The binder, a nanobody, covers a mostly helical surface of an Hpt domain-containing protein from Sulfitobacter geojensis, where leucines, a tryptophan and a methionine lie among charged side chains. Every structure and every effect on binding here is a model's presumably reasonable guess, not a measurement.

Target sequence: MKDIADMLPGIERIQQRFLDMLKDRQGTIAHHVLAAWESKVAGEVVGHLDAAKAVLHQIAGSAGSLGFDELGQAARDCENEIISHLRSPEGELITLPAGLMKLLGNFLTLSKDLIGDS

Starting binder: QVQLVESVGGLVQPGDSLRLSCAASGPSISRYSMAWFRQVPGKEREFVSHIFDDDYTRYADSVEGRFTISRDSAKRTVYLQMNTLAPEDTAAYYCAAILFGLLPPRSPDEVDSWGQGTLVTVSS

In silico complex, binder last:
Amino acid sequence: MKDIADMLPGIERIQQRFLDMLKDRQGTIAHHVLAAWESKVAGEVVGHLDAAKAVLHQIAGSAGSLGFDELGQAARDCENEIISHLRSPEGELITLPAGLMKLLGNFLTLSKDLIGDS
Amino acid sequence: QVQLVESVGGLVQPGDSLRLSCAASGPSISRYSMAWFRQVPGKEREFVSHIFDDDYTRYADSVEGRFTISRDSAKRTVYLQMNTLAPEDTAAYYCAAILFGLLPPRSPDEVDSWGQGTLVTVSS
């Protein structure tokens, strides 16, 4: 398997900066997801999911080009599922689907593995 | 398939402490969050505690402040430290594993693998 570093000289510094930023970004995503999950107010759920979606979008847009393909796909999957949930009827918005929570768990697990967090 | 084996429970008196452990094995065990549920005969299994990692732990209201969930660094063993036990804590305790479970499962149906259960009896 060919290492992305062999294809793009100097990418290792960009990769490390991405991982340094990922430490804060994964925490921000987790914060918003927890707040959405605990809220009984649809407006709060939407606001928190929109905030998480924005951060996931940024990660999905850059991770693949830096050789973090699995993380990028996980971020995209979370983003797409949030978009889908936000289209739900108003009465269903406050109940986050189990599928979304599993996608977010996978994303956070991959993030922590890359960061080296135990 | 993930396999879960709980430690032997026990018979204790009110106010006592007891520590349960659950040994987890199988492929990709580090991708599973862990939980404890309990069941009184004739009732549904009820959530007790959940751990995704050191930063994300949750407790049922009835046990918060008395019970502590933890997991070893290799993610192969989960523990439930039960302090200040009372007769209402008498139940069969089950270890549970949830694939990619960031948050506690909303019902037992969301659990991916169960242990066989271990009995904890707190004398009245």
């Amino acid at each position: 398997m060919k290492d992305i570093a062999d294809m793009l000289p100097g990418i290792e510094r960009i990769q490390q900066r991405f991982l340094d930023m990922l430490k804060d970004r994964q925490g921000t995503i987790a914060h918003h997801v927890l707040a959405a999950w605990e809220s009984k107010v649809a407006g709060e759920v939407v606001g928190h999911l929109d905030a998480a979606k924005a951060v996931l979008h940024q990660i999905a847009g850059s991770a693949g080009s830096l050789g973090f393909d699995e993380l990028g796909q996980a971020a995209r999957d979370c983003e797409n599922e949030i978009i889908s949930h936000l289209r739900s009827p108003e009465g269903e918005l406050i109940t986050l689907p189990a599928g979304l929570m599993k996608l977010l768990g996978n994303f956070l697990t991959l993030s922590k593995d890359l960061i080296g967090d135990s | 398939q993930v396999q879960l084996v709980e430690s032997v429970g026990g018979l204790v008196q009110p106010g006592d402490s007891l520590r349960l452990s659950c040994a987890a094995s199988g492929p990709s065990i580090s991708r599973y969050s862990m939980a404890w549920f309990r069941q009184v005969p004739g009732k549904e299994r009820e959530f007790v505690s959940h751990i995704f990692d050191d930063d994300y732990t949750r407790y049922a209201d009835s046990v918060e402040g008395r019970f502590t969930i933890s997991r070893d660094s290799a993610k192969r063993t989960v523990y439930l430290q039960m302090n200040t036990l009372a007769p209402e804590d008498t139940a069969a305790y089950y270890c549970a594993a949830i694939l990619f479970g960031l948050l506690p499962p909303r019902s037992p149906d969301e659990v991916d693998s169960w242990g066989q259960g271990t009995l904890v009896t707190v004398s009245s």

Numbering is sequential along each chain and follows no antibody scheme. Each variant is built on the incumbent, the best design so far, and compared with it.

At the start, the binder's F52, Y56, L102 and L103 cover a nonpolar patch made of target A30, L34, W37, M101 and L108, while binder F100 lies across target K102, G105 and N106. Salt bridges surround them: binder R31 with target D113, D53 and D55 with target K112, R58 with target E38, and D112 with target K102.

The predicted effect of F100D, in CDR3, is an improvement in binding. The binder shifts, and in place of the ring's contacts the aspartate hydrogen-bonds to target T109 and lies against target K112. Binder F52 moves from target L108 to L34, and binder D54 gains a hydrogen bond to target H31. An acid plausibly suits this lysine-flanked stretch, though the gain could also come from the new pose. F100D is carried forward.

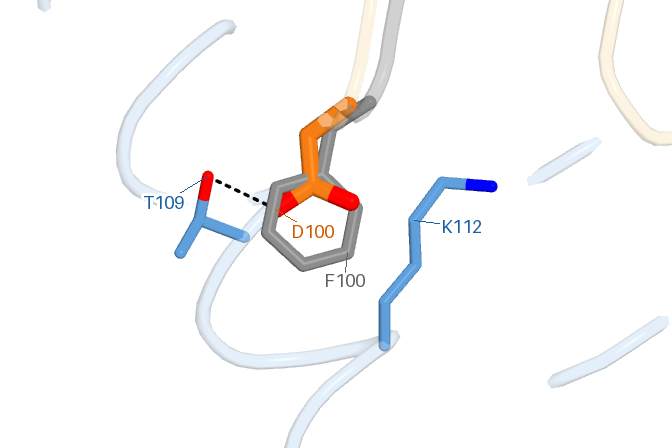
F100D beside target T109 and K112, with the old binder laid onto the new pose, the old side chain gray, the new one orange and target residues blue. Each close-up shows one of several predicted models, with close polar atoms joined by dashes; the text follows the consensus of the predictions, so the two can differ.

Assuming the binder acquires D54Q, in CDR2, the complex is expected to be more stable. The hydrogen bond to target H31 gives way to one with target D117, an acid that a neutral amide can approach without repulsion. The pose moves again: binder F52 settles on target G105 and L108, binder D55 pairs with target K112, and binder R31 loses its salt bridge to target D113. The new bond and the resettling may both contribute. D54Q joins the incumbent.

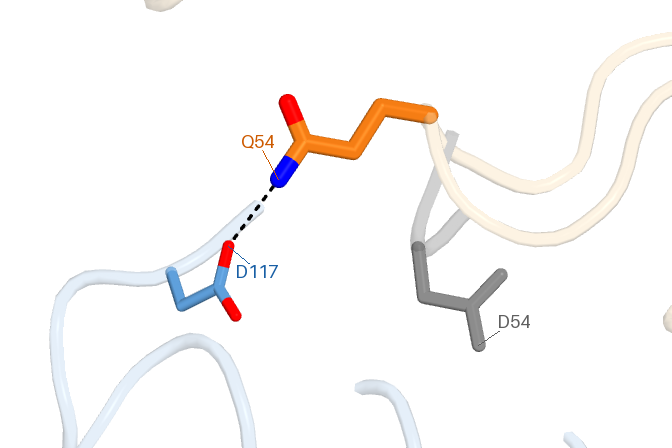
D54Q and target D117, with the old binder laid onto the new pose.

Bearing L102K, in CDR3, the binder is predicted to bind far less strongly. The leucine sits among target L34, L104 and L108, whereas the lysine lies along target L108, T109 and K112, bringing two positive charges together. The binder shifts, and its F52 and Y56 lose nonpolar contacts. A charge is probably a poor substitute for leucine in this greasy patch, and L102 stays.

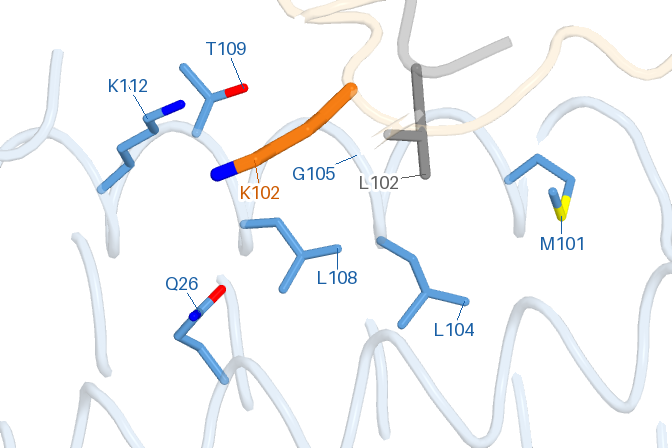
L102K with target M101, L104, G105, L108, T109 and K112.

For L99R, also in CDR3, the computed effect is a large reduction in binding. Either residue hydrogen-bonds to target K102 through the backbone. Elsewhere, binder D100 loses touch with that lysine and binder Y56 gains target A30. These small changes do not explain so large a drop. The incumbent stands.

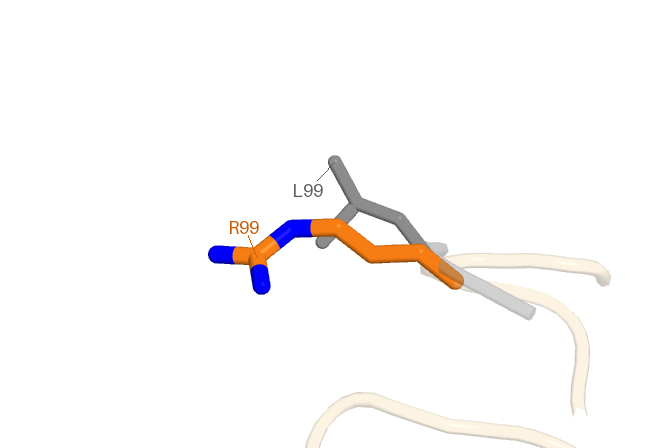
L99R, with no target residue close enough to be drawn.

With F52P in CDR2, the modelled complex is much less stable. The phenylalanine rests on target G105 and L108, and with proline the model finds no reliable placement for the binder. Glycine leaves room on a helix face for a broad ring, which proline cannot supply, and proline may also distort the binder's backbone. F52 is kept.

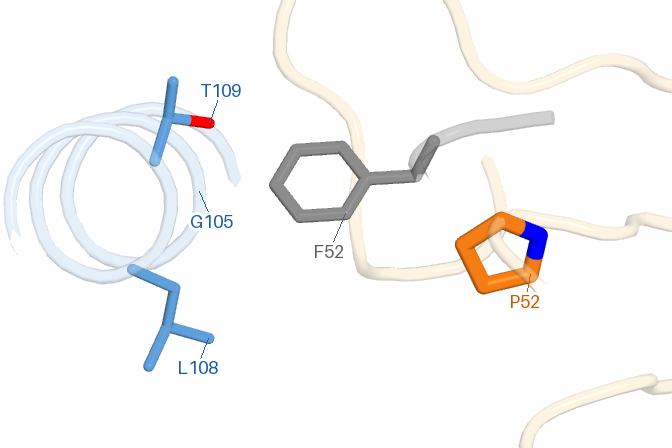
F52P with target G105, L108 and T109.

Carrying Q54F, the binder is expected to hold the target far more weakly. Phenylalanine cannot make the glutamine's hydrogen bond to target D117, and the binder's position becomes uncertain. A bulky nonpolar ring may be ill suited to this polar edge, but there are no dependable new contacts to confirm it. Q54 remains.

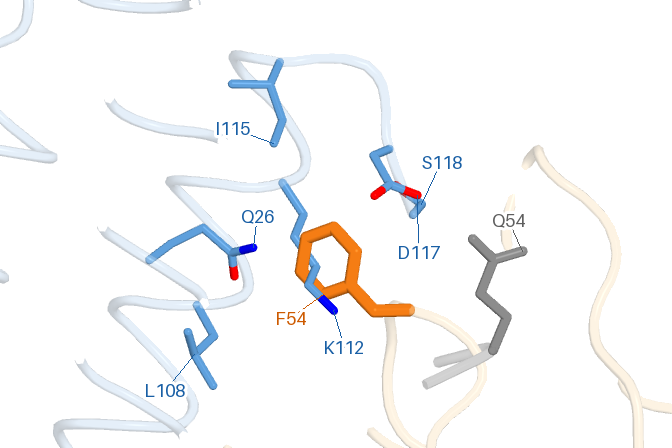
Q54F laid onto the earlier design's pose, with target Q26, L108, K112, I115, D117 and S118.

The effect of L103V, in CDR3, is a predicted gain in binding. Valine touches target W37 and M101 just as leucine does, and the changes appear around it: binder P104 reaches target W37, Y56 reaches target A30, and R58 forms a salt bridge with target E38. The shorter side chain may let the neighbouring residues seat more closely. L103V enters the incumbent.

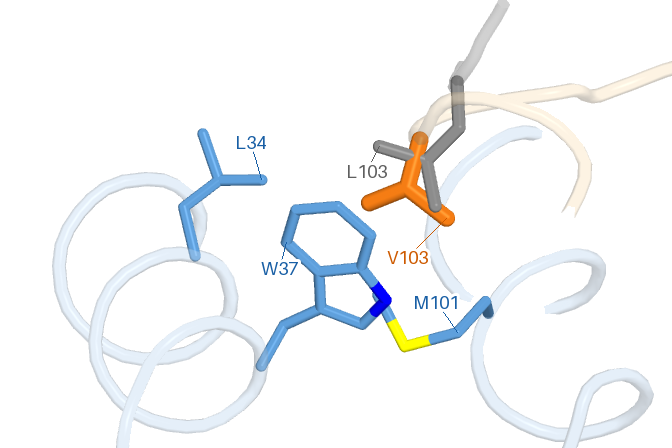
L103V with target L34, W37 and M101.

If the binder takes on D100H, the complex is computed to be about as stable as before. In the incumbent's current pose, D100 lies against target K102 and N106, and histidine does the same. Binder D112 gains a salt bridge to target K102, while binder Y56 slips off target A30. A negative charge thus seems dispensable at position 100. The incumbent keeps D100.

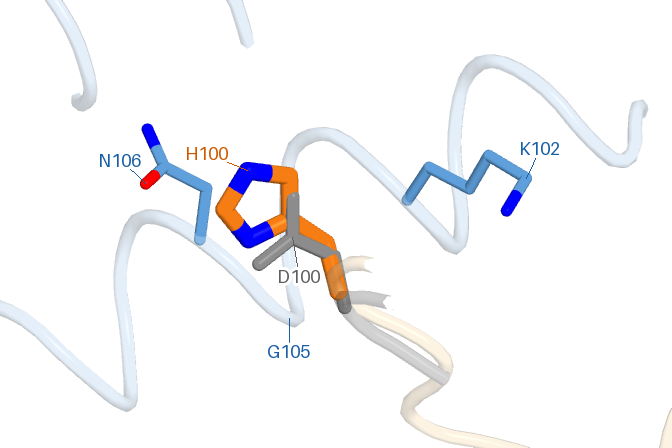
D100H with target K102, G105 and N106.

Bearing L102I, the binder has essentially unchanged predicted affinity. Isoleucine keeps target L104 and L108 and exchanges L34 for M101 and G105, while binder P104 loses target W37. Set beside the lysine variant, this suggests that the patch needs nonpolar bulk but is flexible about its branching. L102 is retained.

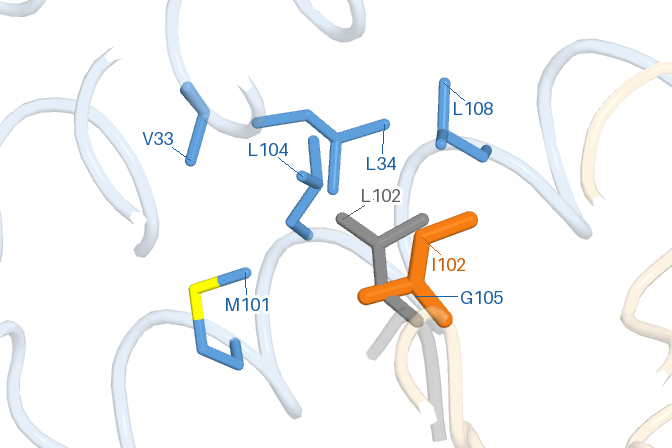
L102I with target V33, L34, M101, L104, G105 and L108.

Judged against the incumbent, R31K in CDR1 is neutral for modelled binding. By now the arginine only grazes target N106 and T109, and lysine makes no lasting contact. Swapping one long, positive side chain for another appears to cost little at this fringe. R31 stays.

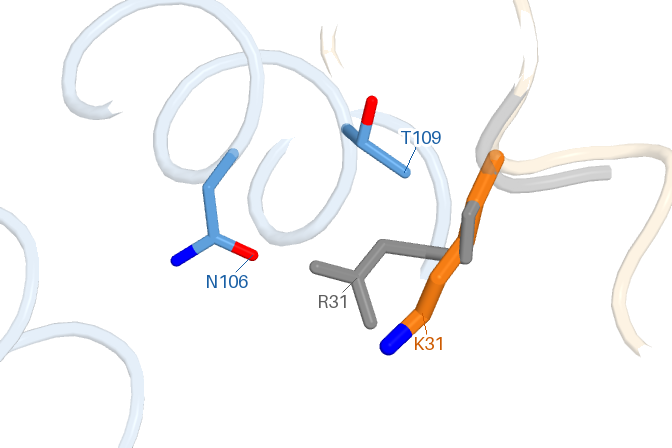
R31K with target N106 and T109.

Given L99I, the complex is expected to be roughly as stable as before. The hydrogen bond to target K102 persists, as suits a bond made by the binder's backbone, and no other contact changes. The incumbent keeps L99.

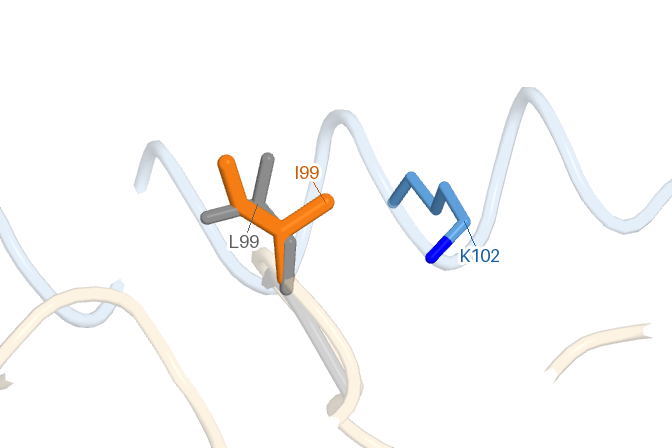
L99I with target K102.

With R31V, the binder is predicted to bind less strongly. Valine gives up the arginine's faint contact with target N106 and T109, but so does lysine, at no evident cost. The difference may therefore lie in length, charge or the shape of the loop. The mutation is dropped.

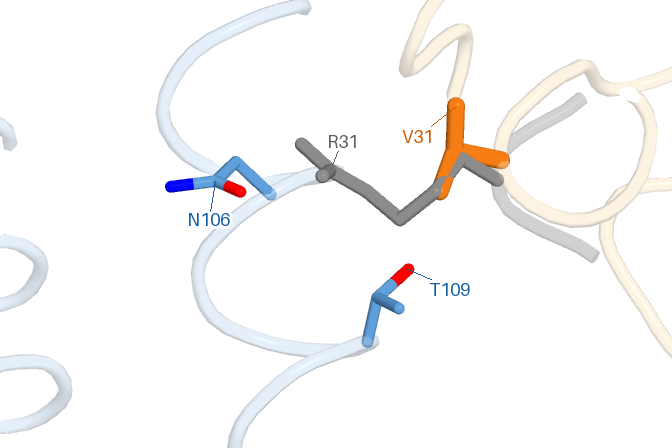
R31V with target N106 and T109.

The computed effect of R31T is a reduction in binding. Threonine, like valine, has no sustained contact with the target, and its hydroxyl does not make up the loss. The variants at position 31 together suggest a preference for a long, positive side chain, which direct contacts do not explain. R31 is kept.

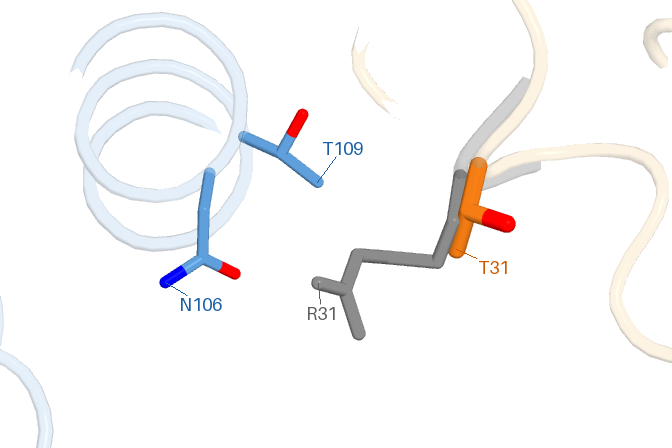
R31T with target N106 and T109.

Assuming the binder acquires Y56F, in CDR2, the modelled complex is less stable. The ring still covers target A30 and L34, but neighbouring binder D55 loses its salt bridge to target K112. The tyrosine hydroxyl may help hold this loop in position, although it shows no hydrogen bond of its own to the target. Y56 remains.

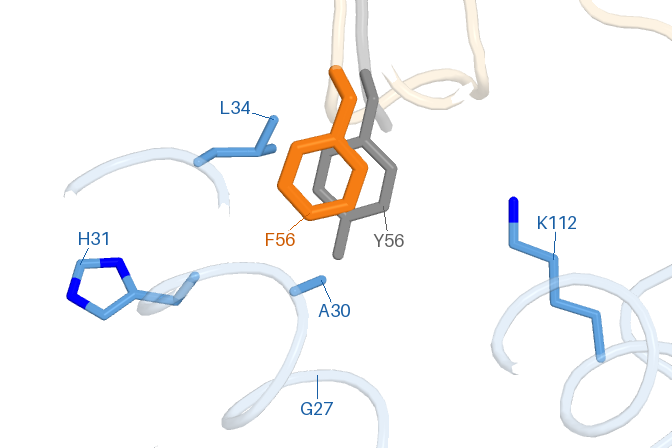
Y56F with target G27, A30, H31, L34 and K112.

Bearing R58W, in CDR2, the binder is expected to bind more strongly. The salt bridge to target E38 goes, and the indole lies against target L34, which binder Y56 and L102 also touch. Covering more of this leucine is plausibly worth more than an ion pair that must compete with water. R58W is carried forward.

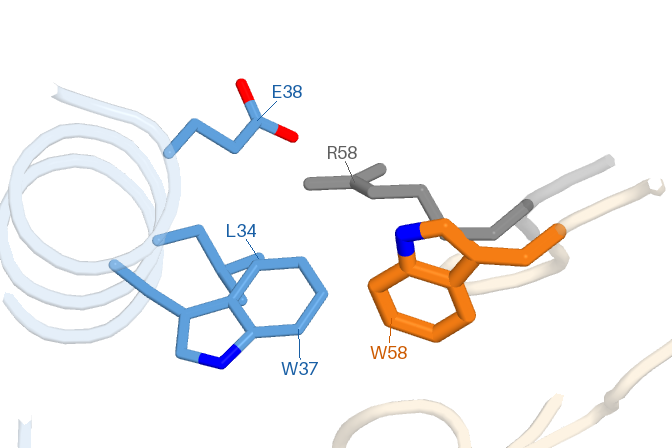
R58W with target L34, W37 and E38.

For F52I, the predicted effect is a large loss of binding. With the ring gone from target G105 and L108, the model cannot settle on a position for the binder. Isoleucine is nonpolar and lacks proline's backbone restriction, so the common cause is probably the missing flat, broad side chain. F52 stays.

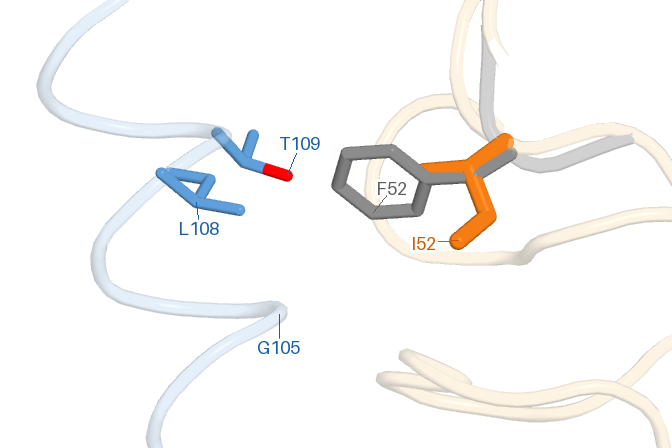
F52I laid onto the earlier design's pose, with target G105, L108 and T109.

Should the binder acquire D100R, the complex is computed to be far less stable. Arginine touches target K102 and N106, as aspartate does, and binder D112 gains a salt bridge to that lysine, so the contacts alone do not account for the drop. A long, fully positive side chain may be unwelcome beside target K102, where the mostly neutral histidine is tolerated. D100 is retained.

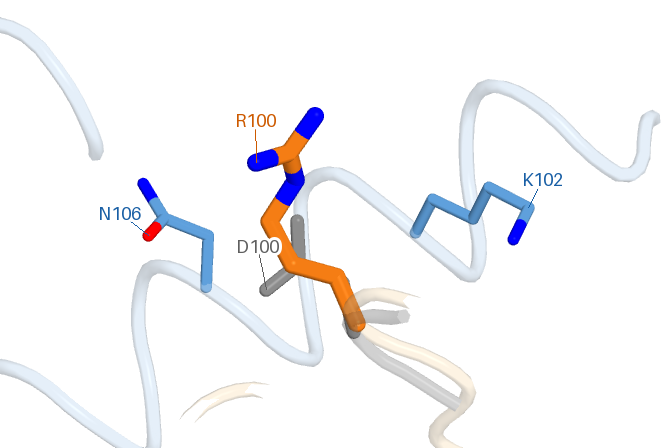
D100R with target K102 and N106.

Bearing L99R, now alongside V103 and W58, the binder has about the same predicted affinity as the incumbent. The backbone hydrogen bond to target K102 holds, and binder R31 gains a hydrogen bond to target N106. The heavy penalty seen earlier is absent, so this mutation's cost seems to depend on the rest of the binder, for reasons the contacts leave unclear. L99 stays.

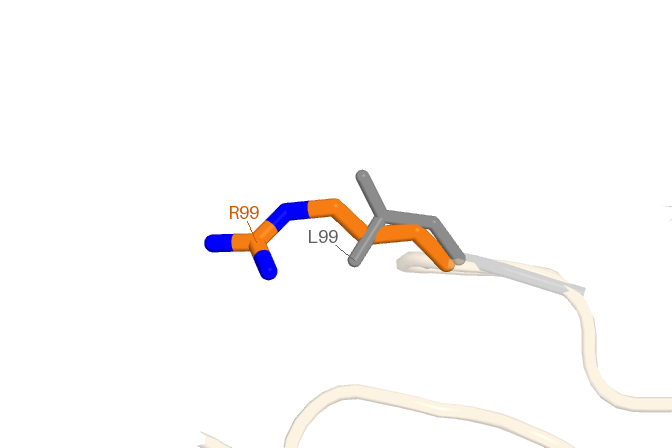
L99R, with no target residue near enough to be drawn.

The best design overall carries D54Q, R58W, F100D and L103V. It is predicted to bind far better than the starting binder, and the model is confident of its interface.

Final binder: QVQLVESVGGLVQPGDSLRLSCAASGPSISRYSMAWFRQVPGKEREFVSHIFDQDYTWYADSVEGRFTISRDSAKRTVYLQMNTLAPEDTAAYYCAAILDGLVPPRSPDEVDSWGQGTLVTVSS

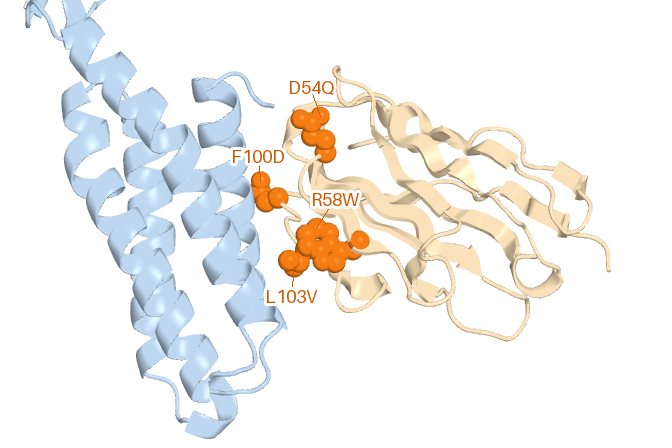
The whole final complex, with the target pale blue, the binder pale orange and the side chains that differ from the start as orange spheres.

On this target, the predictions favor a binder that covers the nonpolar patch closely. That means phenylalanine at 52 over target G105 and L108, tyrosine at 56 on target A30 and L34, tryptophan at 58 on target L34, leucine or isoleucine at 102 against target L108, and a compact valine at 103 on target W37 and M101, with binder P104 also touching the tryptophan.

Around the patch, the favored design pairs binder D53 and D55 with target K112, and makes hydrogen bonds from the backbone of binder L99 to target K102 and from binder R106 to the backbone of target L96. Position 100 takes aspartate or histidine, position 99 leucine or isoleucine, and position 31 arginine or lysine. Glutamine is preferred at 54, although its bond to target D117 is not evident in the final model.

The predictions argue against losing the ring at 52 or the hydroxyl at 56, and against lysine at 102, arginine at 100, phenylalanine at 54 and short branched residues at 31. Arginine at 99 brings no modelled gain and, depending on the rest of the binder, can be costly.